# Nanobody substitutions against a bacterial guanylate cyclase domain-containing protein

The target was a bacterial guanylate cyclase domain-containing protein, possibly a single domain of it.

Target sequence: MPLFPESNESDELESKQLLERFSNIDFANESTELKSESKQLLERIKRTNNIDSVKQPRTLYSYMSESPPEGEVREASILFVNLYGVDRLTQHMKTATRVELLNHFFEVMVTAIFENRGTLDKYIGSAIMAVFNSPLPLEDHALMAIKTALAMRDRLPDVNSHWFPDEQQPLTIGIGINTDQVFCGDVGSSKRMEFTAVGHGVNVANHLSQQSPHYGCDILIGQKTYQSCAESIQVRERDSTQLKPEGTRFNVYELIGLLDAT

Starting nanobody, numbered sequentially along the chain: QVQLVESGGGLVQPGGSLRLSCVASGFTVSTGPINWFRQAPGKEREFVAGVSGYSGLTYYADSVKGRFTVSRDDAKNTVYLQMNSLKPEDTGVYYCKRPPYSRYPDLWGQGTQVTVSS

This is the structural model for those sequences.
């Protein structure tokens, strides 16, 4: 009888491939409950990772959600913010000082997320992922994501003026927002679970955040995000972008600001 | 039109005090940081002190810490620089600046002269 759970390279590779497949699913046509194919894939991932949902404690966010323990498909607005210029501007800084700078940046960005009822999903290096309408419901989640991005853009100068008051080419950010049906639930291994959003719609938000510098702007939003807020926001339509080599192009919008409330 | 206008400079003896004002027009001063810079004759412009837009935090160059204080009056759309315990090396033209961000370029005031001499 083995004293410890078994794992091997074959199981780890299969798990990574299955998670990649799941994270690429377009949930746009799925209801709150997963379609049979998506459900089967999720169950296979759980078996490959030795996850027994009866024995695994729910994460705090999963517990706080009012969704099933296995997660659900839900419309959400996903925001990514990337920070640019850190390496160039900090190459002469001590490591401790560079950490202080990054923590200041994170504090400013995360405060904007929480002020607008968003959820801080995770840090990805110097990037941040936020989710609106999960784990807790948020009726105007697309507009709240918009307001968050505008606050992030408008507050970045506080970071730059504190750390680089003489700099002509300071830190910049790229923000992407997309609104779509996404899977929200605990994802991971028996050793590390995290509540998060996954699916094609999440990948679109990430892509938009990476593309904003190429458009010469700070904030790009997807079509559904724009359509949900069209009466409240000013945008500039930009060229379509392609997410996959063989995929269809879709419209992206540069976010300029809010329209007057009156 | 969008602009910053400094005032309050003058001649003062070492150990004296002055209060500079930076009045913003065409935008709300609290929407972003405002920094003070100074330039002595024959020297490059250097950072002095500033205040962040959202959080209102103040920050200072080492050479002025403990002697200078930045404040902001949102009702008057004005940032102040209170300069105490002035030294001859504080002499120069003082500028306020709204740093660049997003698609907005930097914005400089025209400057106000401060002279510290006996």
């Amino acid at each position: 009888m083995p004293l410890f759970p078994e794992s091997n390279e074959s199981d780890e590779l299969e798990s990574k491939q299955l998670l990649e497949r799941f994270s690429n699913i377009d949930f746009a046509n799925e209801s709150t409950e997963l379609k049979s194919e998506s459900k089967q894939l999720l169950e296979r991932i759980k078996r490959t990772n030795n996850i027994d949902s009866v024995k695994q404690p729910r994460t705090l966010y999963s517990y706080m959600s009012e969704s099933p323990p296995e997660g659900e498909v839900r419309e959400a607005s996903i925001l990514f913010v990337n920070l640019y210029g850190v390496d160039r501007l900090t190459q002469h800084m001590k490591t401790a000082t560079r950490v202080e700078l990054l923590n200041h940046f994170f504090e400013v960005m995360v405060t904007a997320i929480f002020e607008n009822r968003g959820t801080l999903d995770k840090y990805i290096g110097s990037a941040i992922m936020a989710v609106f309408n999960s784990p807790l419901p948020l009726e105007d989640h697309a507009l709240m994501a918009i307001k968050t991005a505008l606050a992030m853009r408008d507050r970045l100068p506080d970071v730059n003026s504190h750390w680089f008051p003489d700099e002509q080419q300071p830190l910049t950010i790229g923000i992407g927002i997309n609104t779509d049906q996404v899977f929200c639930g605990d994802v991971g291994s028996s050793k590390r679970m995290e509540f998060t959003a996954v699916g094609h719609g999440v990948n679109v938000a990430n892509h938009l955040s990476q593309q904003s510098p190429h458009y010469g702007c700070d904030i790009l939003i997807g079509q559904k995000t724009y359509q949900s807020c069209a009466e409240s926001i000013q945008v500039r339509e930009r060229d379509s972008t392609q997410l996959k080599p063989e995929g269809t192009r879709f419209n992206v919008y540069e976010l300029i600001g809010l329209l007057d409330a009156t | 039109q969008v602009q910053l206008v400094e005032s309050g400079g003058g001649l003062v003896q070492p150990g004296g005090s002055l209060r500079l004002s930076c009045v913003a027009s065409g935008f709300t001063v609290s929407t972003g940081p405002i920094n003070w810079f100074r330039q002595a004759p024959g020297k490059e412009r250097e950072f002095v002190a500033g205040v962040s837009g959202y959080s209102g935090l103040t920050y200072y160059a080492d050479s002025v810490k403990g002697r200078f204080t930045v404040s902001r009056d949102d009702a008057k759309n004005t940032v102040y620089l209170q300069m105490n315990s002035l030294k001859p090396e504080d002499t120069g033209v003082y500028y306020c600046k709204r740093p660049p961000y997003s698609r907005y370029p930097d914005l400089w005031g025209q400057g106000t002269q401060v002279t510290v001499s006996s």

Every structure and every effect on binding reported here came from computation, and none from experiment.

## 1. Y59F

Y59F removed the hydroxyl from the binder's Tyr59 in CDR2. The tyrosine had hydrogen-bonded to target Ser161 and packed against both that serine and His162. The variant's predicted binding was far weaker than that of the starting nanobody, which remained the working design.

No reliable bound arrangement emerged. Phenylalanine keeps the ring but cannot make the side-chain hydrogen bond, so the link to target Ser161 probably helped to position the binder.

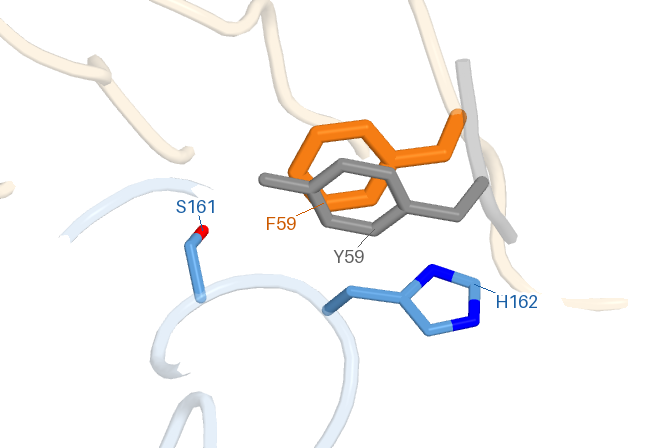
Y59F beside target Ser161 and His162, with the old side chain in gray, the new one in orange and the target's residues in blue. Each close-up shows one of several predicted models, with close polar atoms joined by dashes; the description keeps to bonds found in a majority of the models.

## 2. G53S + P100K

G53S + P100K changed two binder loops. Gly53 in CDR2 had hydrogen-bonded through its backbone to target Asp158, while Pro100 in CDR3 had made no lasting contact. The predicted change in binding was an increase, and the pair was carried forward into the working design.

Ser53 kept the backbone bond and added a side-chain hydrogen bond to the same aspartate, and Lys100 lay against target Pro170. A small hydroxyl donor suits a carboxylate, and lysine's long aliphatic stem can rest on a proline ring. Either substitution, or both, could have supplied the gain.

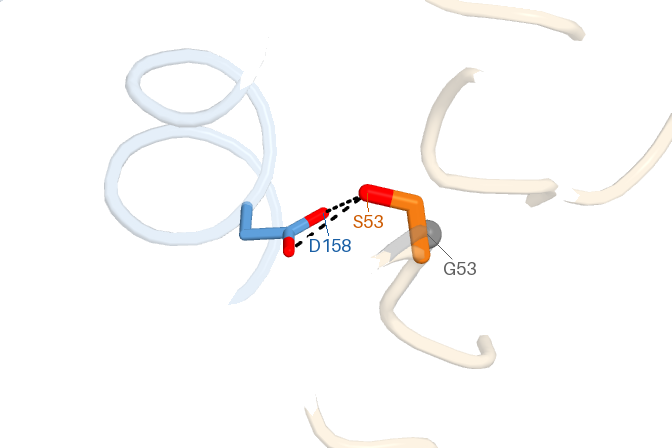
G53S beside target Asp158.

## 3. P33K + S52P

P33K + S52P replaced the binder's Pro33 in CDR1, which had rested on target Pro157 and Ser161, and its Ser52 in CDR2, which had sat against target Asp158. Following these substitutions, the binder was predicted to bind far more weakly, and neither was kept.

The model could not place the variant with confidence. Lysine may have been too long for the space Pro33 filled against the target helix, and proline may have distorted the CDR2 backbone next to Asp158. Their separate effects were unknown.

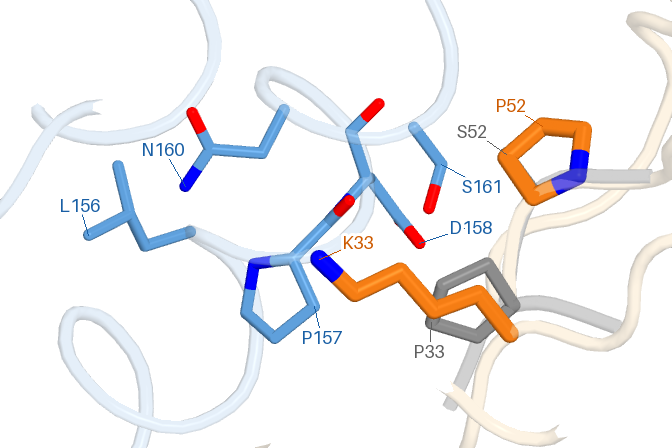
P33K + S52P, with the variant laid onto the earlier design's pose, near target Pro157, Asp158 and Ser161.

## 4. S102H

S102H changed the binder's Ser102 in CDR3, which in the working design had packed against target Arg153. The prediction was that S102H left the binder holding the target more tightly, so it joined the working design.

His102 kept the packing and added a hydrogen bond to Arg153. The binder's framework residue Phe37 also regained a contact with target Pro165 that it had made at the start. A neutral imidazole offers both a flat face and an acceptor nitrogen to arginine, which plausibly explained the improvement.

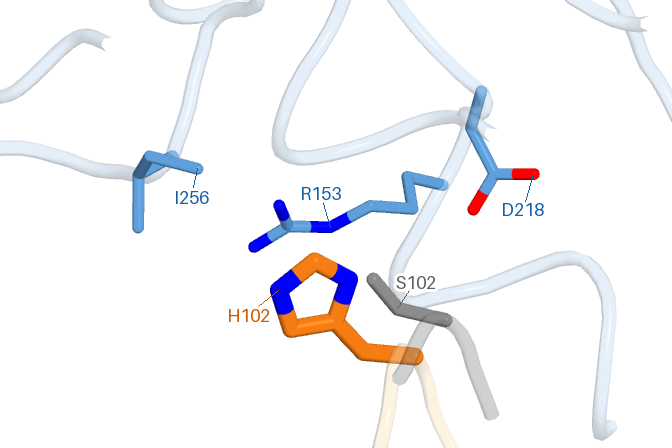
S102H among target Arg153, Asp218 and Ile256.

## 5. S52K

S52K put a long, positively charged side chain in place of the binder's Ser52, which had nestled against target Asp158. The computation marked this variant as probably a far worse binder, and Ser52 stayed.

No dependable pose was found, although lysine could in principle pair with aspartate. Together with step 3, this suggested a tight site where a small residue and an undisturbed backbone counted for more than complementary charge.

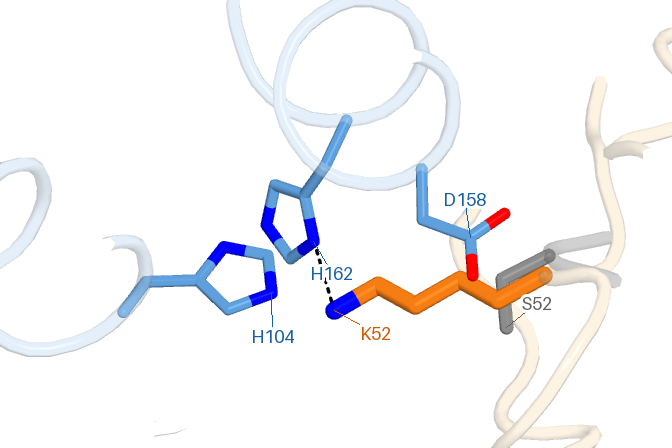
S52K near target His104, Asp158 and His162.

## 6. Y104L

Y104L exchanged an aromatic side chain for an aliphatic one at the binder's Tyr104, a CDR3 residue without any persistent target contact. With Y104L in place, the binder roughly matched the working design in predicted binding, and the substitution was not adopted.

Leu104 also stayed clear of the target. The position apparently lay outside the interface, where the choice of side chain mattered little.

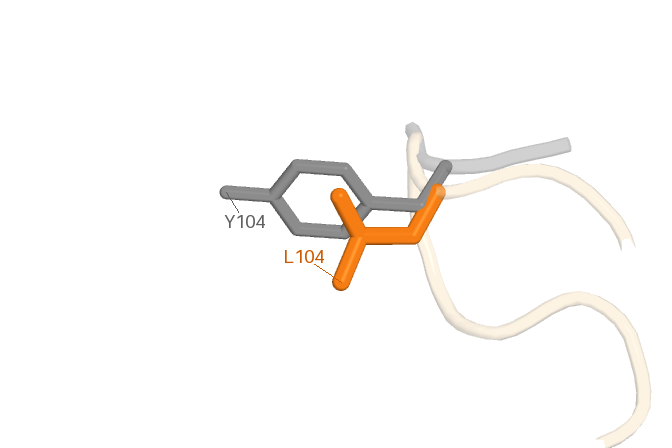
Y104L, with no target residue close enough to be drawn.

## 7. K100R

K100R swapped one positive side chain for another in CDR3. By this stage the binder's Lys100 only grazed target Pro157. The variant's predicted binding was on par with that of the working design, which kept its lysine.

Arg100 brushed target Pro157 and Gln168 without settling against either. Its guanidinium group found no hydrogen-bond partner on the target, which probably explained why it offered no advantage.

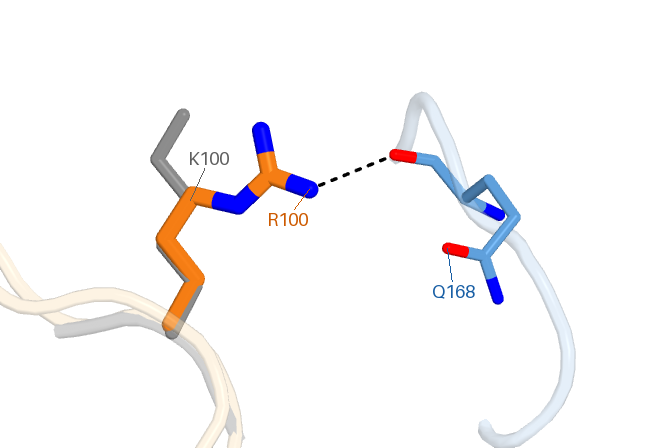
K100R beside target Gln168.

## 8. Y101W

Y101W enlarged the binder's Tyr101 in CDR3, which had both hydrogen-bonded to and packed against target Asp154. The predicted change in binding was essentially nil, and the working design stayed as it was.

Trp101 made no sustained target contact, while the binder's Asn35 in CDR1 gained a hydrogen bond to the backbone of target Ser161. The new bond may have offset the loss, or the tyrosine's contacts may have been worth little to begin with.

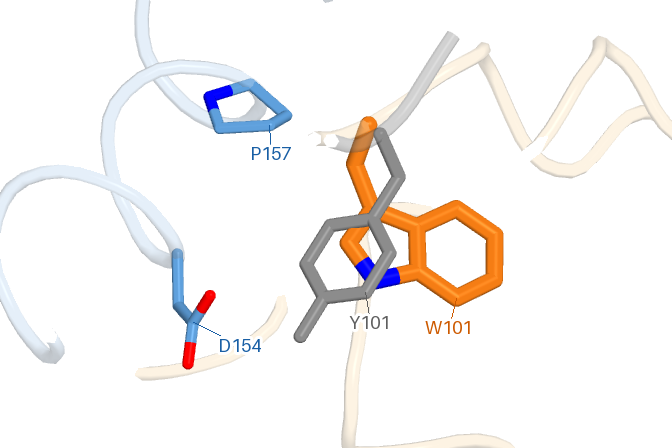
Y101W near target Asp154 and Pro157.

## 9. S53N + L57S

S53N + L57S altered two CDR2 residues of the binder. Ser53 had engaged target Asp158 through both backbone and side chain, and Leu57 had lightly touched target His162. Following the pair, the modelled binding was far weaker, and both were discarded.

Asn53 kept only the backbone bond, and Ser57 lost touch with the target. The longer amide may have been unable to meet Asp158 as the serine hydroxyl had. That fitted step 2, but the loss of leucine could also have contributed, and neither substitution was tested alone.

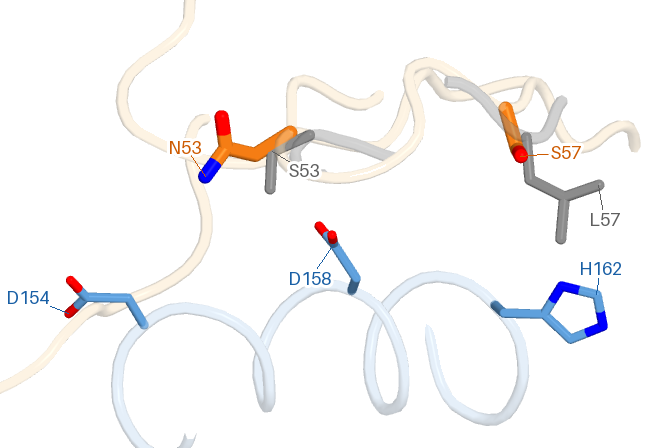
S53N + L57S near target Asp154, Asp158 and His162.

## 10. L57V + R103M

L57V + R103M shortened the binder's Leu57, which had skimmed target His162, and removed the charge of its Arg103 in CDR3, which had lain close to the likewise positive target Arg236. The pair was predicted to leave the binder holding the target less tightly, so it was not carried forward.

Val57 made no stable contact, and Met103 just reached target Ile256. Removing a likely repulsion should have helped, so the contacts explained the result poorly. Both this step and step 9 shortened Leu57, hinting that it mattered more than its faint contact implied, though neither isolated it.

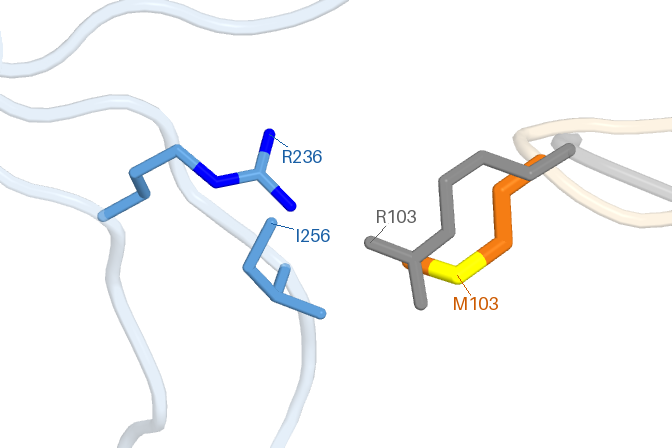
R103M near target Arg236 and Ile256.

## 11. Y54V

Y54V trimmed the binder's Tyr54 in CDR2. The tyrosine had packed against target Thr111 and Arg155, hydrogen-bonded to Glu115, and bonded through its backbone to Asp158. The computation marked this as probably a neutral change, and the working design retained Tyr54.

Val54 kept only the packing against target Arg155. Elsewhere in the binder, Tyr101 lost its hydrogen bond to target Asp154, and Asn35 again gained one to the backbone of target Ser161. A small shift in pose may have compensated, but the contacts did not fully explain why so much could be lost at so little cost.

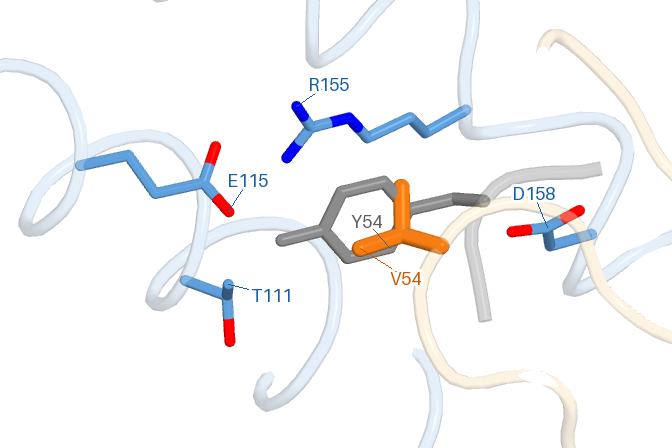
Y54V among target Thr111, Glu115, Arg155 and Asp158.

## 12. P105R

P105R replaced the binder's Pro105 in CDR3, which had no regular contact with the target. With P105R in place, the binder was predicted to perform about as well as the working design, and the proline stayed.

Arg105 did not engage the target either. Like its neighbor at position 104, it seemed too far from the target surface for a new side chain to matter.

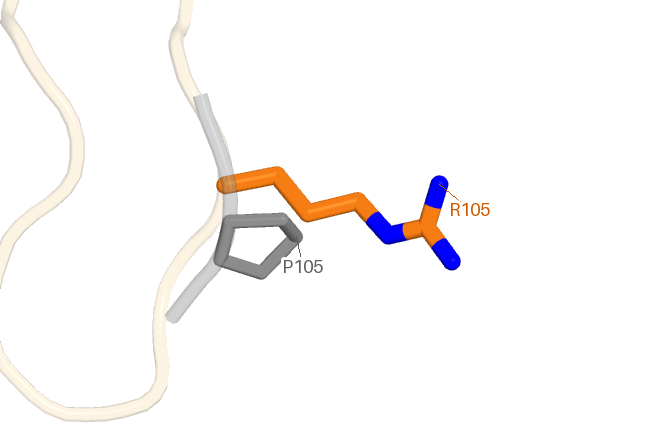
P105R, with no target residue near enough to be drawn.

## 13. P33Q + Y54K

P33Q + Y54K changed the binder's Pro33, which had sat on target Pro157 and Ser161, and its Tyr54, which had contacted target Thr111, Glu115, Arg155 and Asp158. The variant's predicted binding was far weaker than that of the working design, and it was set aside.

Its placement on the target was too uncertain to assign contacts. Valine had been tolerated at position 54, and both variants lacking Pro33 had lost their pose, so suspicion fell on replacing the compact proline. However, Lys54 might also have been repelled by target Arg155, and the two effects could not be separated.

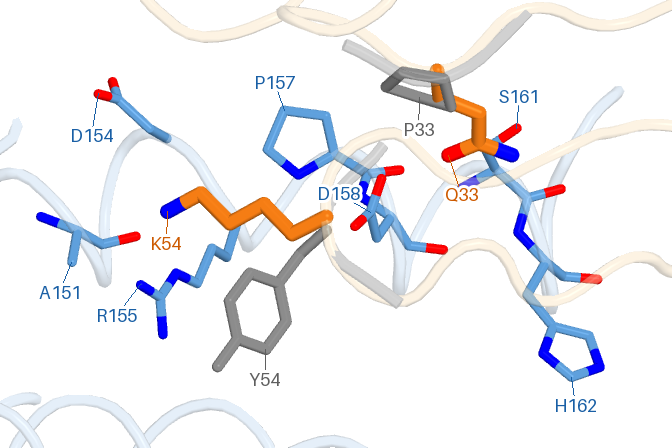
P33Q + Y54K, with the variant laid onto the earlier design's pose, near target Arg155, Pro157, Asp158 and Ser161.

## 14. Y101S

Y101S removed the ring of the binder's Tyr101, which had leaned on target Asp154 and hydrogen-bonded to it. The predicted change in binding was an increase, and Y101S became part of the working design.

Ser101 itself only grazed target Pro157, and the gains appeared elsewhere in the binder. Asn35 hydrogen-bonded to the backbone of target Ser161, while Lys100 bonded to the backbone of target Gln168 and packed against Pro170. The binder's Arg103 also no longer lay near target Arg236.

A small residue probably let CDR3 settle more favorably than tyrosine or tryptophan had. The Asn35 bond alone seemed insufficient, since it had also appeared in steps 8 and 11 without a predicted benefit.

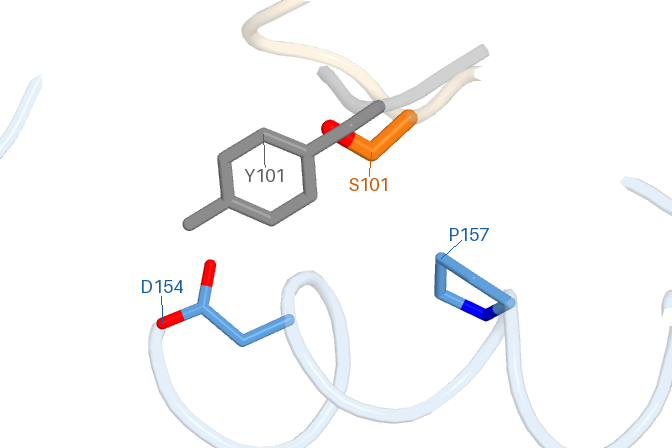
Y101S near target Asp154 and Pro157.

## 15. Y59A

Y59A cut the binder's Tyr59 back to a methyl group. The tyrosine had still been hydrogen-bonded to target Ser161 and packed against Ser161 and His162. Following Y59A, the binder was predicted to bind more weakly, so the working design kept Tyr59.

Ala59 retained only the contact with His162. The binder's Leu57 picked up packing against target His104, but Asn35 lost its bond to the target Ser161 backbone and Lys100 no longer rested on target Pro170.

As with phenylalanine, the missing hydroxyl was a likely cause. The contacts did not show why alanine fared less badly, and the two had been tried in different working designs.

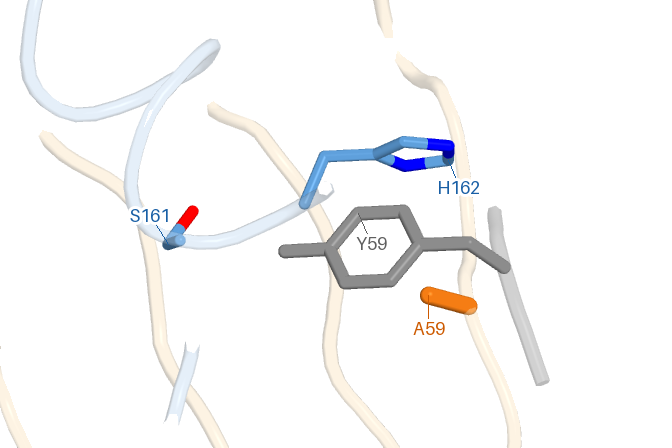
Y59A beside target Ser161 and His162.

## The final design

The best design overall came from step 14 and carried G53S + P100K + Y101S + S102H. Its predicted binding was far stronger than that of the starting nanobody, and its interface was modelled with confidence.

Final sequence: QVQLVESGGGLVQPGGSLRLSCVASGFTVSTGPINWFRQAPGKEREFVAGVSSYSGLTYYADSVKGRFTVSRDDAKNTVYLQMNSLKPEDTGVYYCKRPKSHRYPDLWGQGTQVTVSS

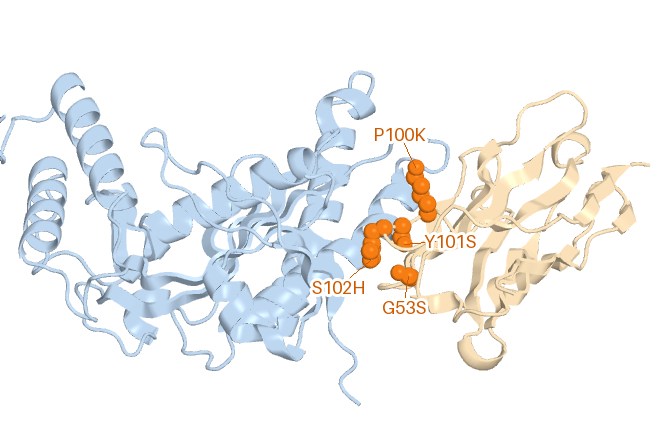
The whole final complex, with the target in pale blue, the binder in pale orange and the side chains that differ from the start as orange spheres.

## What this target wants from a binder

The predictions favored a close fit along the target's helical stretch from Arg153 to His162. At target Asp158, they favored small binder residues, with Ser52 packed against it and Ser53 donating hydrogen bonds. Around target Pro157 and Ser161, they favored a compact Pro33 and the hydroxyl-bearing ring of Tyr59, supported by the amide of Asn35. Framework Phe37 and Phe47 covered target Pro165, though neither was varied.

In CDR3, the predictions favored histidine at 102 to pack against and hydrogen-bond to target Arg153. They also favored a small residue at 101, which apparently let Lys100 reach the target loop at Gln168 and Pro170. Binder positions 104 and 105 tolerated the substitutions tried, and position 54 accepted valine despite the tyrosine's broad contacts.

The clearest things to avoid were removing the binder's Tyr59 hydroxyl and putting a long side chain at position 52. Replacing Pro33, placing proline at 52, asparagine at 53 or lysine at 54, shortening Leu57 and changing Arg103 to methionine all accompanied weaker predicted binding too, but only in paired substitutions.